User: The target is small ribosomal subunit protein bS20 from Bacillota: MANIKSAKKRIKTIDKKTARNLRVKNHVSEAEKAFLAAVNTGDVAEAEQAFKAAEKKLMQAAAKGTYHKNTVSRTVSRLAKRLNSLKENN
The starting binder is a nanobody: DVQLVESGGGLVQPGGSLRLSCVASGFPFDLYDMGWVRQAPGKGLEWVSEIYDDGTAKYADSVKGRFAISRDNAKNTLYLQMNRLKPEDTAVYYCARGELRDGYIDYAGQGTQVTVSS

Structure prediction before any mutation:
Amino acid sequence: MANIKSAKKRIKTIDKKTARNLRVKNHVSEAEKAFLAAVNTGDVAEAEQAFKAAEKKLMQAAAKGTYHKNTVSRTVSRLAKRLNSLKENN
Amino acid sequence: DVQLVESGGGLVQPGGSLRLSCVASGFPFDLYDMGWVRQAPGKGLEWVSEIYDDGTAKYADSVKGRFAISRDNAKNTLYLQMNRLKPEDTAVYYCARGELRDGYIDYAGQGTQVTVSS
């Protein structure tokens, strides 16, 4: 069972670097969208390059504490699954 | 920019129902787990429910069997159907992305008020 009440005072702790964190989050989102667009066009080489860029941005966000490591792990896995599906059909 | 906009709150009698909606923009909604947290007057945040990208749903024990979370990835919209409402369900309800059960909120909306009172 999730224990959000026991962490209530730290649910989204004071973030004095909010503008920097927002920039990191926006760069991750942009990289994710670029990857999905490449998958949609069917270009395997472009999709592979975009996947590596998105993975790097997600991992950097986890290292900075901007995203939870579990969020990054699941999101990278979901991107990889889509890349693998594209490769199997090409 | 990321936005989460909740709606559907209001005043309702005990035993009543409400359906909350949350429209998301600015991120690839279908890649992320989403959920609801709530804050009762004078209390901390409480996790309510979470739904995975594939529709798998999880609930806090206090709402299990009464609340149903769902999502429409084509409309970037998250829902919470709340049935058999009790006075203790009175809170501001927030749509959120994150590891909500661990207290991590990446993004949250401004919230919608739900008041359950006679």
Where do they meet?

Reply: The site spans the target's helical stretches from Lys25 to Leu36 and Asn70 to Arg82, along with Leu58 and the loop from Gly65 to His68. Numbering is sequential along each chain, with no antibody scheme. Every structure and binding outcome here is computed, and none is measured.

User: Does the I105L candidate hold on to the target more tightly?

Reply: Seemingly not; its predicted grip loosens, so the starting design remains the incumbent, the best so far. Binder Ile105 has no consistent target partner, and the leucine version cannot be placed reliably. The mutation only moves a side-chain branch, and the contacts do not explain the loss.

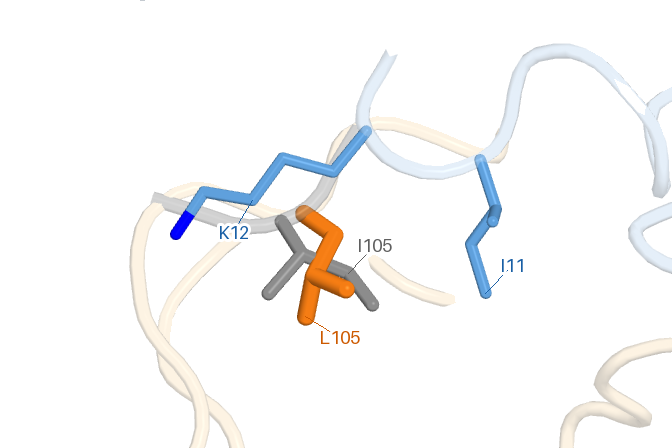
I105L is overlaid on the earlier pose near target Ile11 and Lys12, with the old side chain gray, the new one orange and target residues blue. Dashes in these pictures mark polar contacts in a single prediction; the description keeps to bonds found in a majority of the models.

User: Where does E99D stand relative to the incumbent?

Reply: Behind it, as modelled. Binder Glu99 rests against target His68 and Asn70 and forms a salt bridge with Arg74. Aspartate gives no dependable pose. It keeps the charge but is a carbon shorter, so reach may matter here.

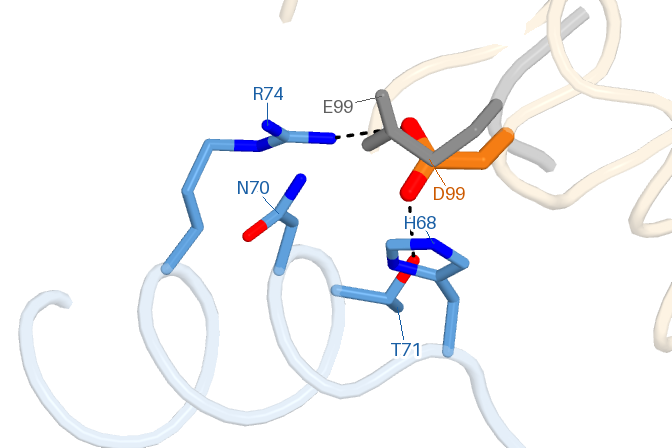
E99D is shown with target His68, Asn70, Thr71 and Arg74.

User: Is R101I affinity-enhancing, affinity-reducing or affinity-neutral?

Reply: Affinity-reducing, by prediction. Binder Arg101 makes no lasting target contact, and replacing its positive charge with a hydrophobic branch leaves the binder's placement uncertain. No specific lost interaction accounts for this.

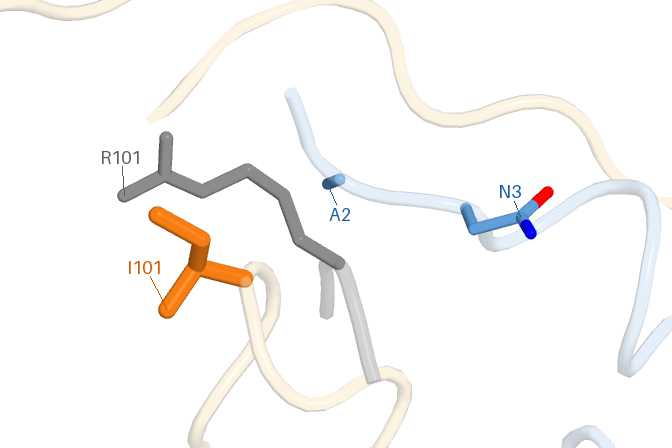
R101I is overlaid on the earlier pose near target Ala2 and Asn3.

User: What does Y32F do to binding?

Reply: It is predicted to weaken binding. Binder Tyr32 hydrogen-bonds to target Glu32 and lies against both Glu32 and Thr71. With phenylalanine the complex has no reliable arrangement, plausibly because the ring lacks the hydroxyl that can donate that bond.

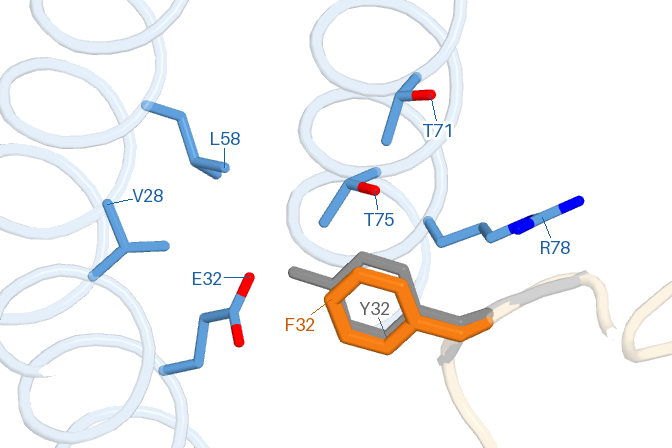
Y32F is overlaid on the earlier pose beside target Glu32, Thr71 and Thr75.

User: Does P28V hold the target more tightly?

Reply: Seemingly yes; predicted binding improves, and this candidate becomes the incumbent. Binder Pro28 touches target Glu32, whereas valine meets Leu36 in a shifted pose. Binder Tyr32 gains contact with target Thr75, and binder Asp102 gains a hydrogen bond to target His68. The benefit may come from both the hydrophobic pairing and the wider repositioning.

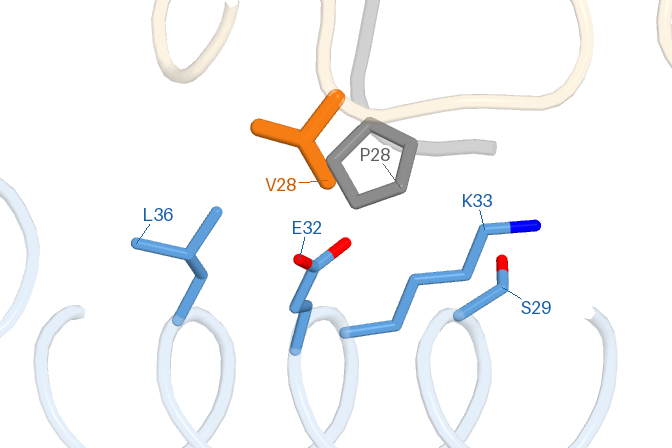
P28V is shown with target Ser29, Glu32, Lys33 and Leu36.

User: With P28V in place, where does I105L stand?

Reply: Far behind the incumbent in predicted binding. Binder Ile105 now sits against target Ala7 and Ile11, while leucine again yields no trustworthy pose. Isoleucine's shape may suit that hydrophobic patch, though this cannot explain the earlier loss, when it had no steady partner.

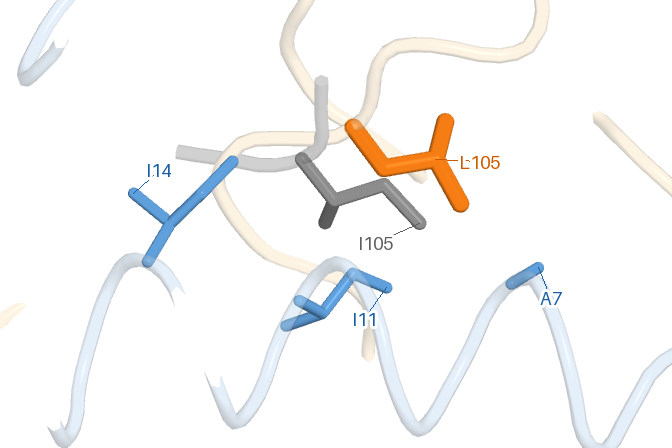
I105L is shown with target Ala7, Ile11 and Ile14.

User: How would you categorise the effect of F27L on affinity?

Reply: As affinity-enhancing in the predictions, so it is carried forward. Binder Phe27 has no regular target contact, and leucine only grazes target Ser29. As the pose shifts, binder Val28 trades target Leu36 for Glu32 and Lys33, and binder Glu99 hydrogen-bonds to target Thr71. Binder Leu31 and Leu45 lose target Thr75 and Ile4, respectively. The smaller side chain probably acts indirectly, by letting its loop resettle.

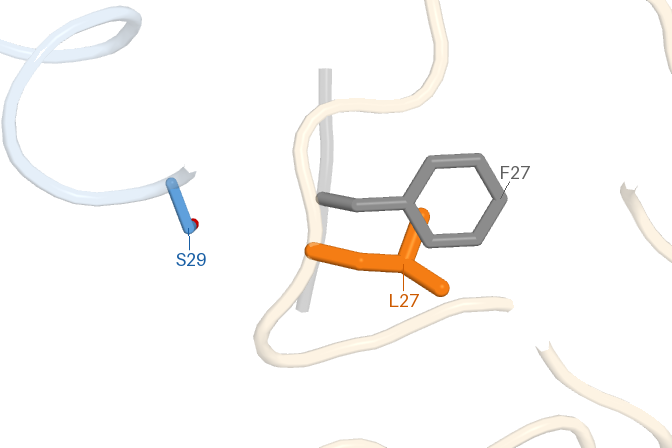
F27L is shown beside target Ser29.

User: What does D106T do to binding?

Reply: It greatly weakens predicted binding. Binder Asp106 makes a backbone hydrogen bond with target Lys25 and leans on Tyr67, while the threonine candidate finds no convincing placement. Losing a negative charge near lysine, or aspartate's particular shape, could be responsible.

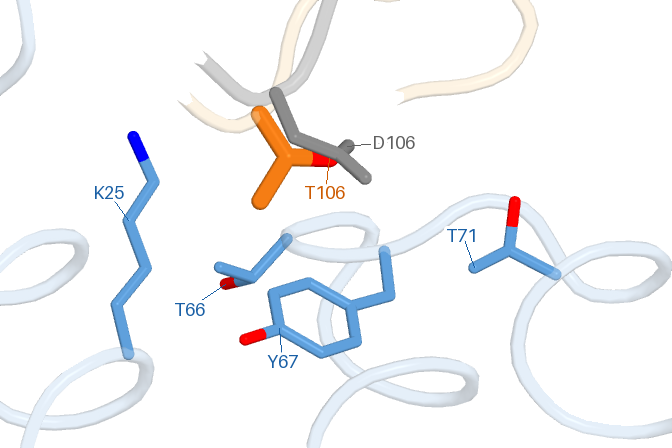
D106T is shown with target Lys25, Thr66, Tyr67 and Thr71.

User: Does Y52Q give a tighter hold?

Reply: Seemingly yes; the modelled grip tightens, and the mutation joins the incumbent. Tyrosine and glutamine alike only brush target Arg78, but binder Glu99 gains contact with target Asn70. A slimmer polar side chain may help its neighbours settle, although the contacts at position 52 itself explain little.

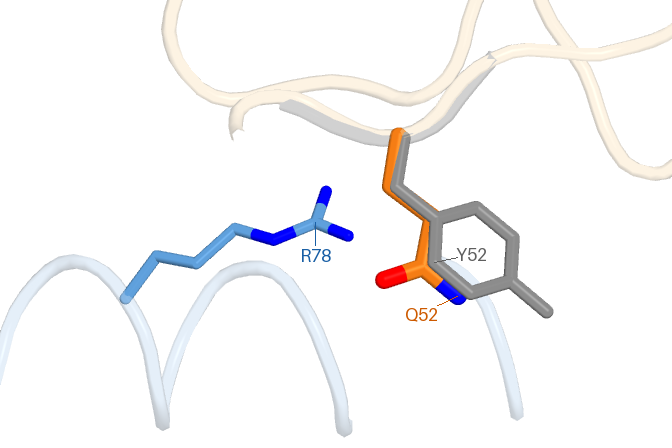
Y52Q is shown near target Arg78, with the old binder overlaid on the new pose.

User: Where does D33W stand against the incumbent?

Reply: Far behind, by prediction. Binder Asp33 forms salt bridges with target Arg74 and Arg78, whereas tryptophan merely lies against Arg74. The pose moves, and binder Leu31 loses its contact with target Glu32 and its backbone bond to Arg78. New contacts, including binder Tyr104 against target Tyr67, apparently cannot make up for removing an acid beside these arginines.

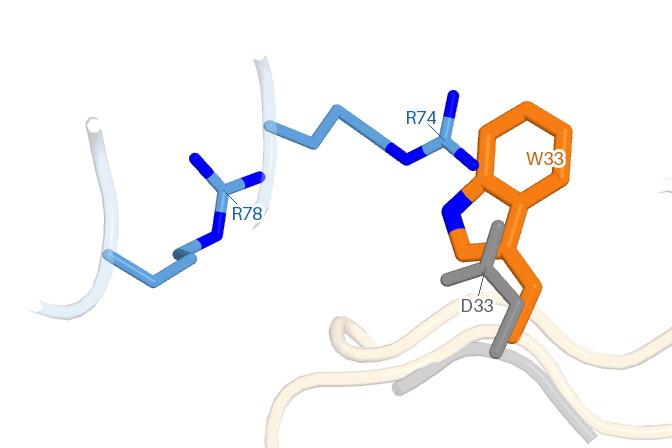
D33W is shown with target Arg74 and Arg78.

User: Does Y107R count as enhancing, reducing or neutral for affinity?

Reply: Reducing, as computed. Binder Tyr107 rests on target Lys25. Arginine instead meets target Lys17, bringing positive charges close together. Both repulsion and the loss of the ring's packing may contribute.

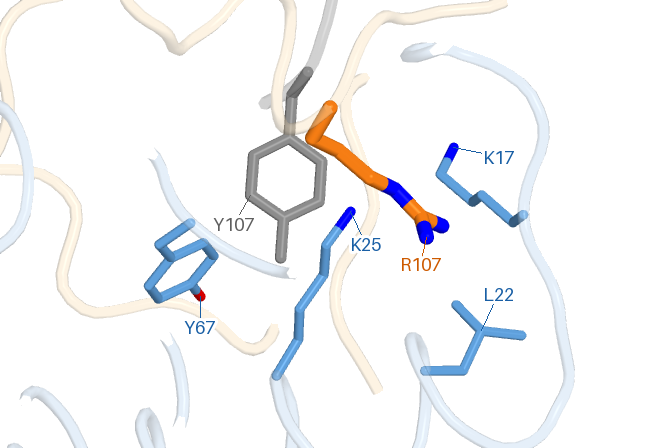
Y107R is shown with target Lys17, Leu22, Lys25 and Tyr67.

User: What does Y107K do?

Reply: It weakens modelled binding. Lysine scarcely reaches target Lys25, where tyrosine sits closely. Gains elsewhere, such as a hydrogen bond from binder Asp1 to target Asn26, do not compensate. Both substitutions suggest that a ring suits this lysine-bearing surface better than another positive charge.

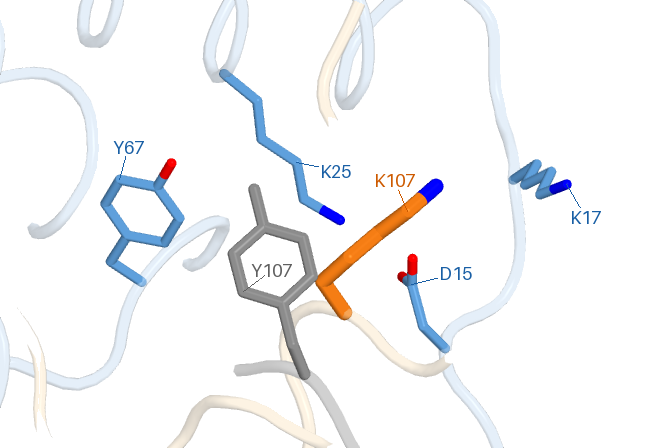
Y107K is shown with target Asp15, Lys17, Lys25 and Tyr67.

User: Does D106A hold on more tightly?

Reply: Seemingly not; its predicted grip loosens sharply. Alanine keeps the backbone hydrogen bond with target Lys25 but loses aspartate's contact with Tyr67. The pose shifts, moving binder Val28 from target Glu32 to Leu36. Together with D106T, this suggests that the aspartate side chain matters beyond the backbone bond.

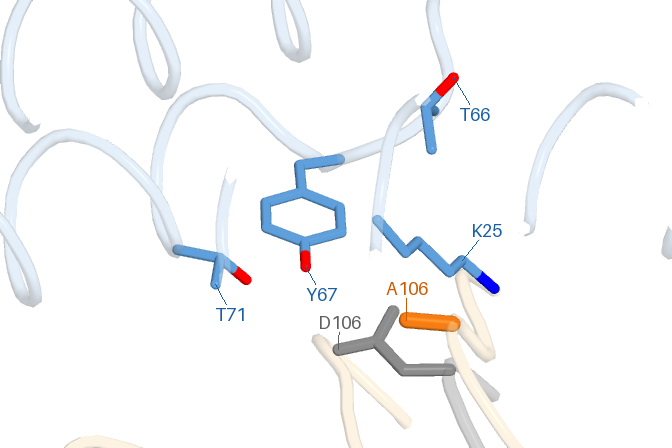
D106A is shown with target Lys25, Thr66, Tyr67 and Thr71.

User: Where does Y104F stand relative to the incumbent?

Reply: Ahead in predicted binding, so it takes over. Binder Tyr104 contacts target His68, while phenylalanine, in an adjusted pose, lies along Thr66, Tyr67 and His68. Removing the hydroxyl may let the ring settle against this loop without the cost of burying a polar group.

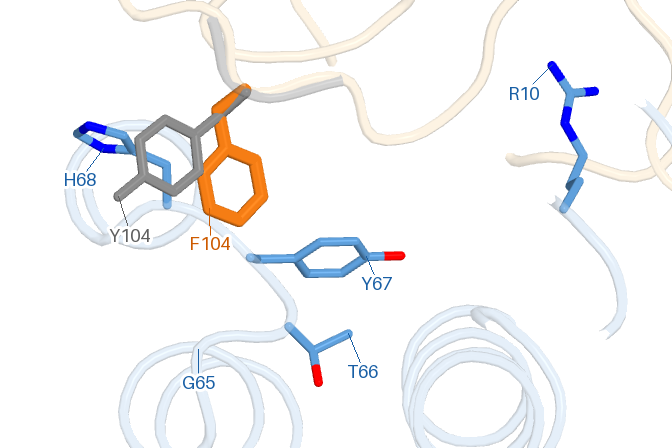
Y104F is shown with target Gly65, Thr66, Tyr67 and His68.

User: Which affinity category does Y32H fall into?

Reply: Strongly affinity-reducing, by prediction. Histidine preserves binder Tyr32's hydrogen bond to target Glu32 and its contact with Thr75, but loses the packing against Glu32 and Thr71. Taken with Y32F, this suggests that the position needs both tyrosine's larger ring and its hydrogen-bond donor.

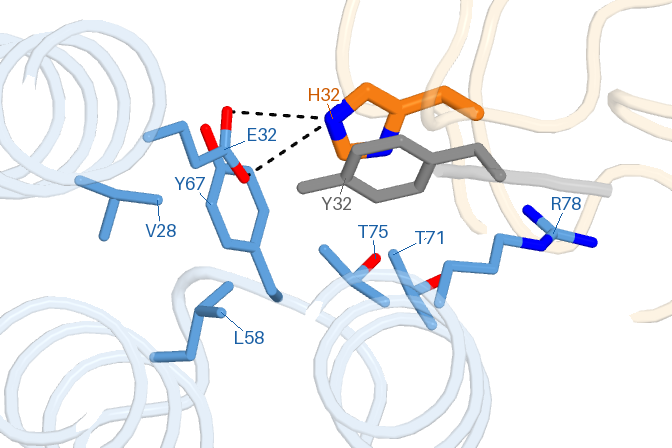
Y32H is shown with target Glu32, Thr71 and Thr75.

User: What does E99S do to binding?

Reply: It is expected to weaken binding greatly. Serine hydrogen-bonds to target Thr71 and Arg74, replacing glutamate's salt bridge with Arg74 and its packing against His68 and Asn70. The pose changes, and binder Asp102 switches its hydrogen bond from target His68 to Asn70. Since aspartate also falls behind, both length and charge seem to count.

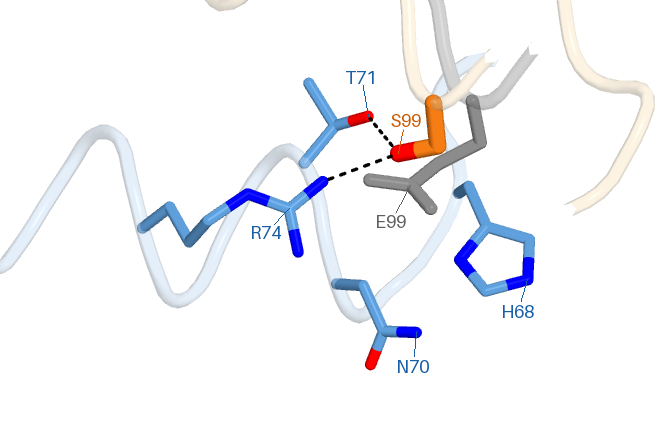
E99S is shown with target His68, Asn70, Thr71 and Arg74, with the old binder overlaid on the new pose.

User: Does L31N grip the target more tightly?

Reply: Seemingly not; its modelled hold is much looser. Binder Leu31 nestles against target Glu32 and Leu79 and makes a backbone hydrogen bond with Arg78. Asparagine keeps that bond and the Leu79 contact but leaves Glu32, touching target Arg78 and Arg82 and hydrogen-bonding to the latter. In the shifted pose, binder Val28 and Glu99 lose target Lys33 and Asn70, respectively. The added polar bond appears a poor exchange for leucine's fit.

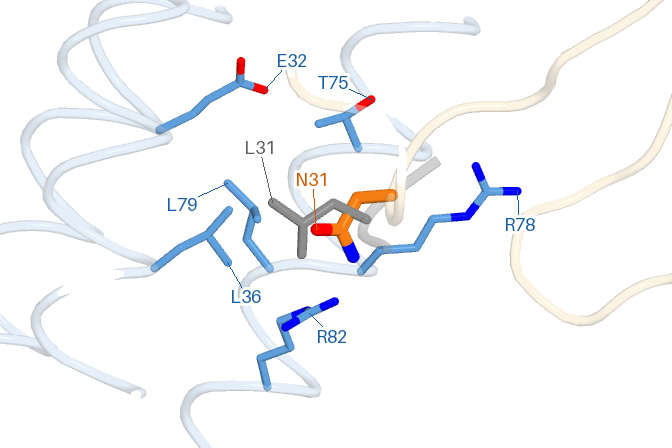
L31N is shown with target Glu32, Arg78, Leu79 and Arg82.

User: Where does L31Y stand?

Reply: Far behind the incumbent, as predicted. Tyrosine retains the backbone bond and lies against target Leu36, Arg78 and Leu79, but gives up Glu32. Binder Val28 also loses target Lys33. The bulkier ring reaches new neighbours, yet apparently fits less well than leucine.

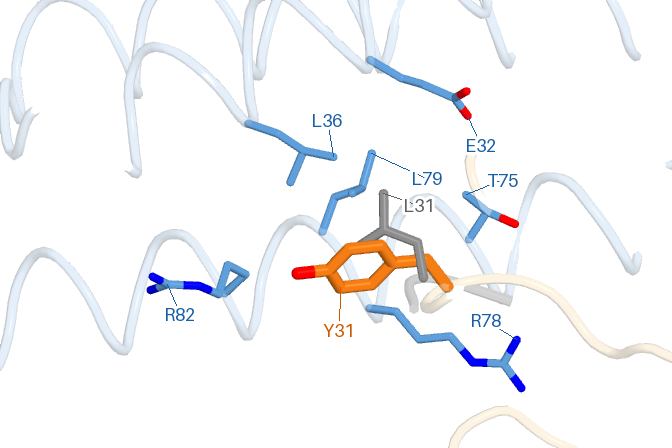
L31Y is shown with target Glu32, Leu36, Arg78 and Leu79.

User: Is L31H affinity-enhancing, affinity-reducing or affinity-neutral?

Reply: Markedly affinity-reducing in the predictions. Histidine keeps the backbone bond and touches target Arg78 and Leu79, while binder Asp30 loses its salt bridge with target Arg82. Every replacement tried for binder Leu31 drops the contact with target Glu32, suggesting that leucine's value lies in spanning Glu32 and Leu79.

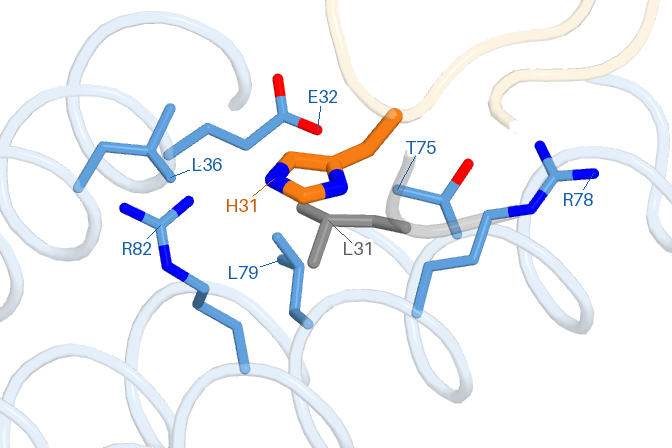
L31H is shown with target Glu32, Arg78, Leu79 and Arg82.

User: Which design is best overall?

Reply: The one carrying F27L/P28V/Y52Q/Y104F is predicted to bind far better than the start, with a confidently modelled interface. Its sequence is: DVQLVESGGGLVQPGGSLRLSCVASGLVFDLYDMGWVRQAPGKGLEWVSEIQDDGTAKYADSVKGRFAISRDNAKNTLYLQMNRLKPEDTAVYYCARGELRDGFIDYAGQGTQVTVSS

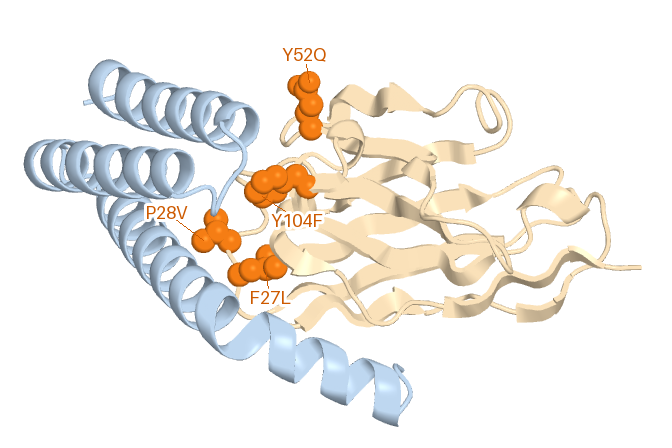
The whole final complex is shown with the target pale blue, the binder pale orange and side chains that differ from the start as orange spheres.

User: What does this target want from a binder?

Reply: The predictions favor acids facing the target's arginine-rich helix: binder Asp33 against Arg74 and Arg78, and the longer Glu99 against Arg74. Binder Asp30 and Asp53 add salt bridges to target Arg82 and Arg78, respectively, though neither is tested by mutation.

They also favor closely fitted side chains between the helices. Binder Leu31 spans target Glu32 and Leu79, binder Tyr32 offers both a ring and a hydrogen bond to target Glu32, and the binder's compact Val28 meets target Glu32 and Lys33. Around the target's loop and Lys25, the preferred binder residues are a plain aromatic ring at 104, aspartate at 106 and tyrosine at 107. Binder Leu27 and Gln52 seem to help indirectly, while Arg101 and Ile105 are worth keeping for less clear reasons.

In the binder, the predictions argue against removing the acids at 33, 99 and 106, shortening Glu99, putting a positive charge at 107, giving up Tyr32's hydroxyl or ring size, and exchanging Leu31 for a polar or aromatic side chain.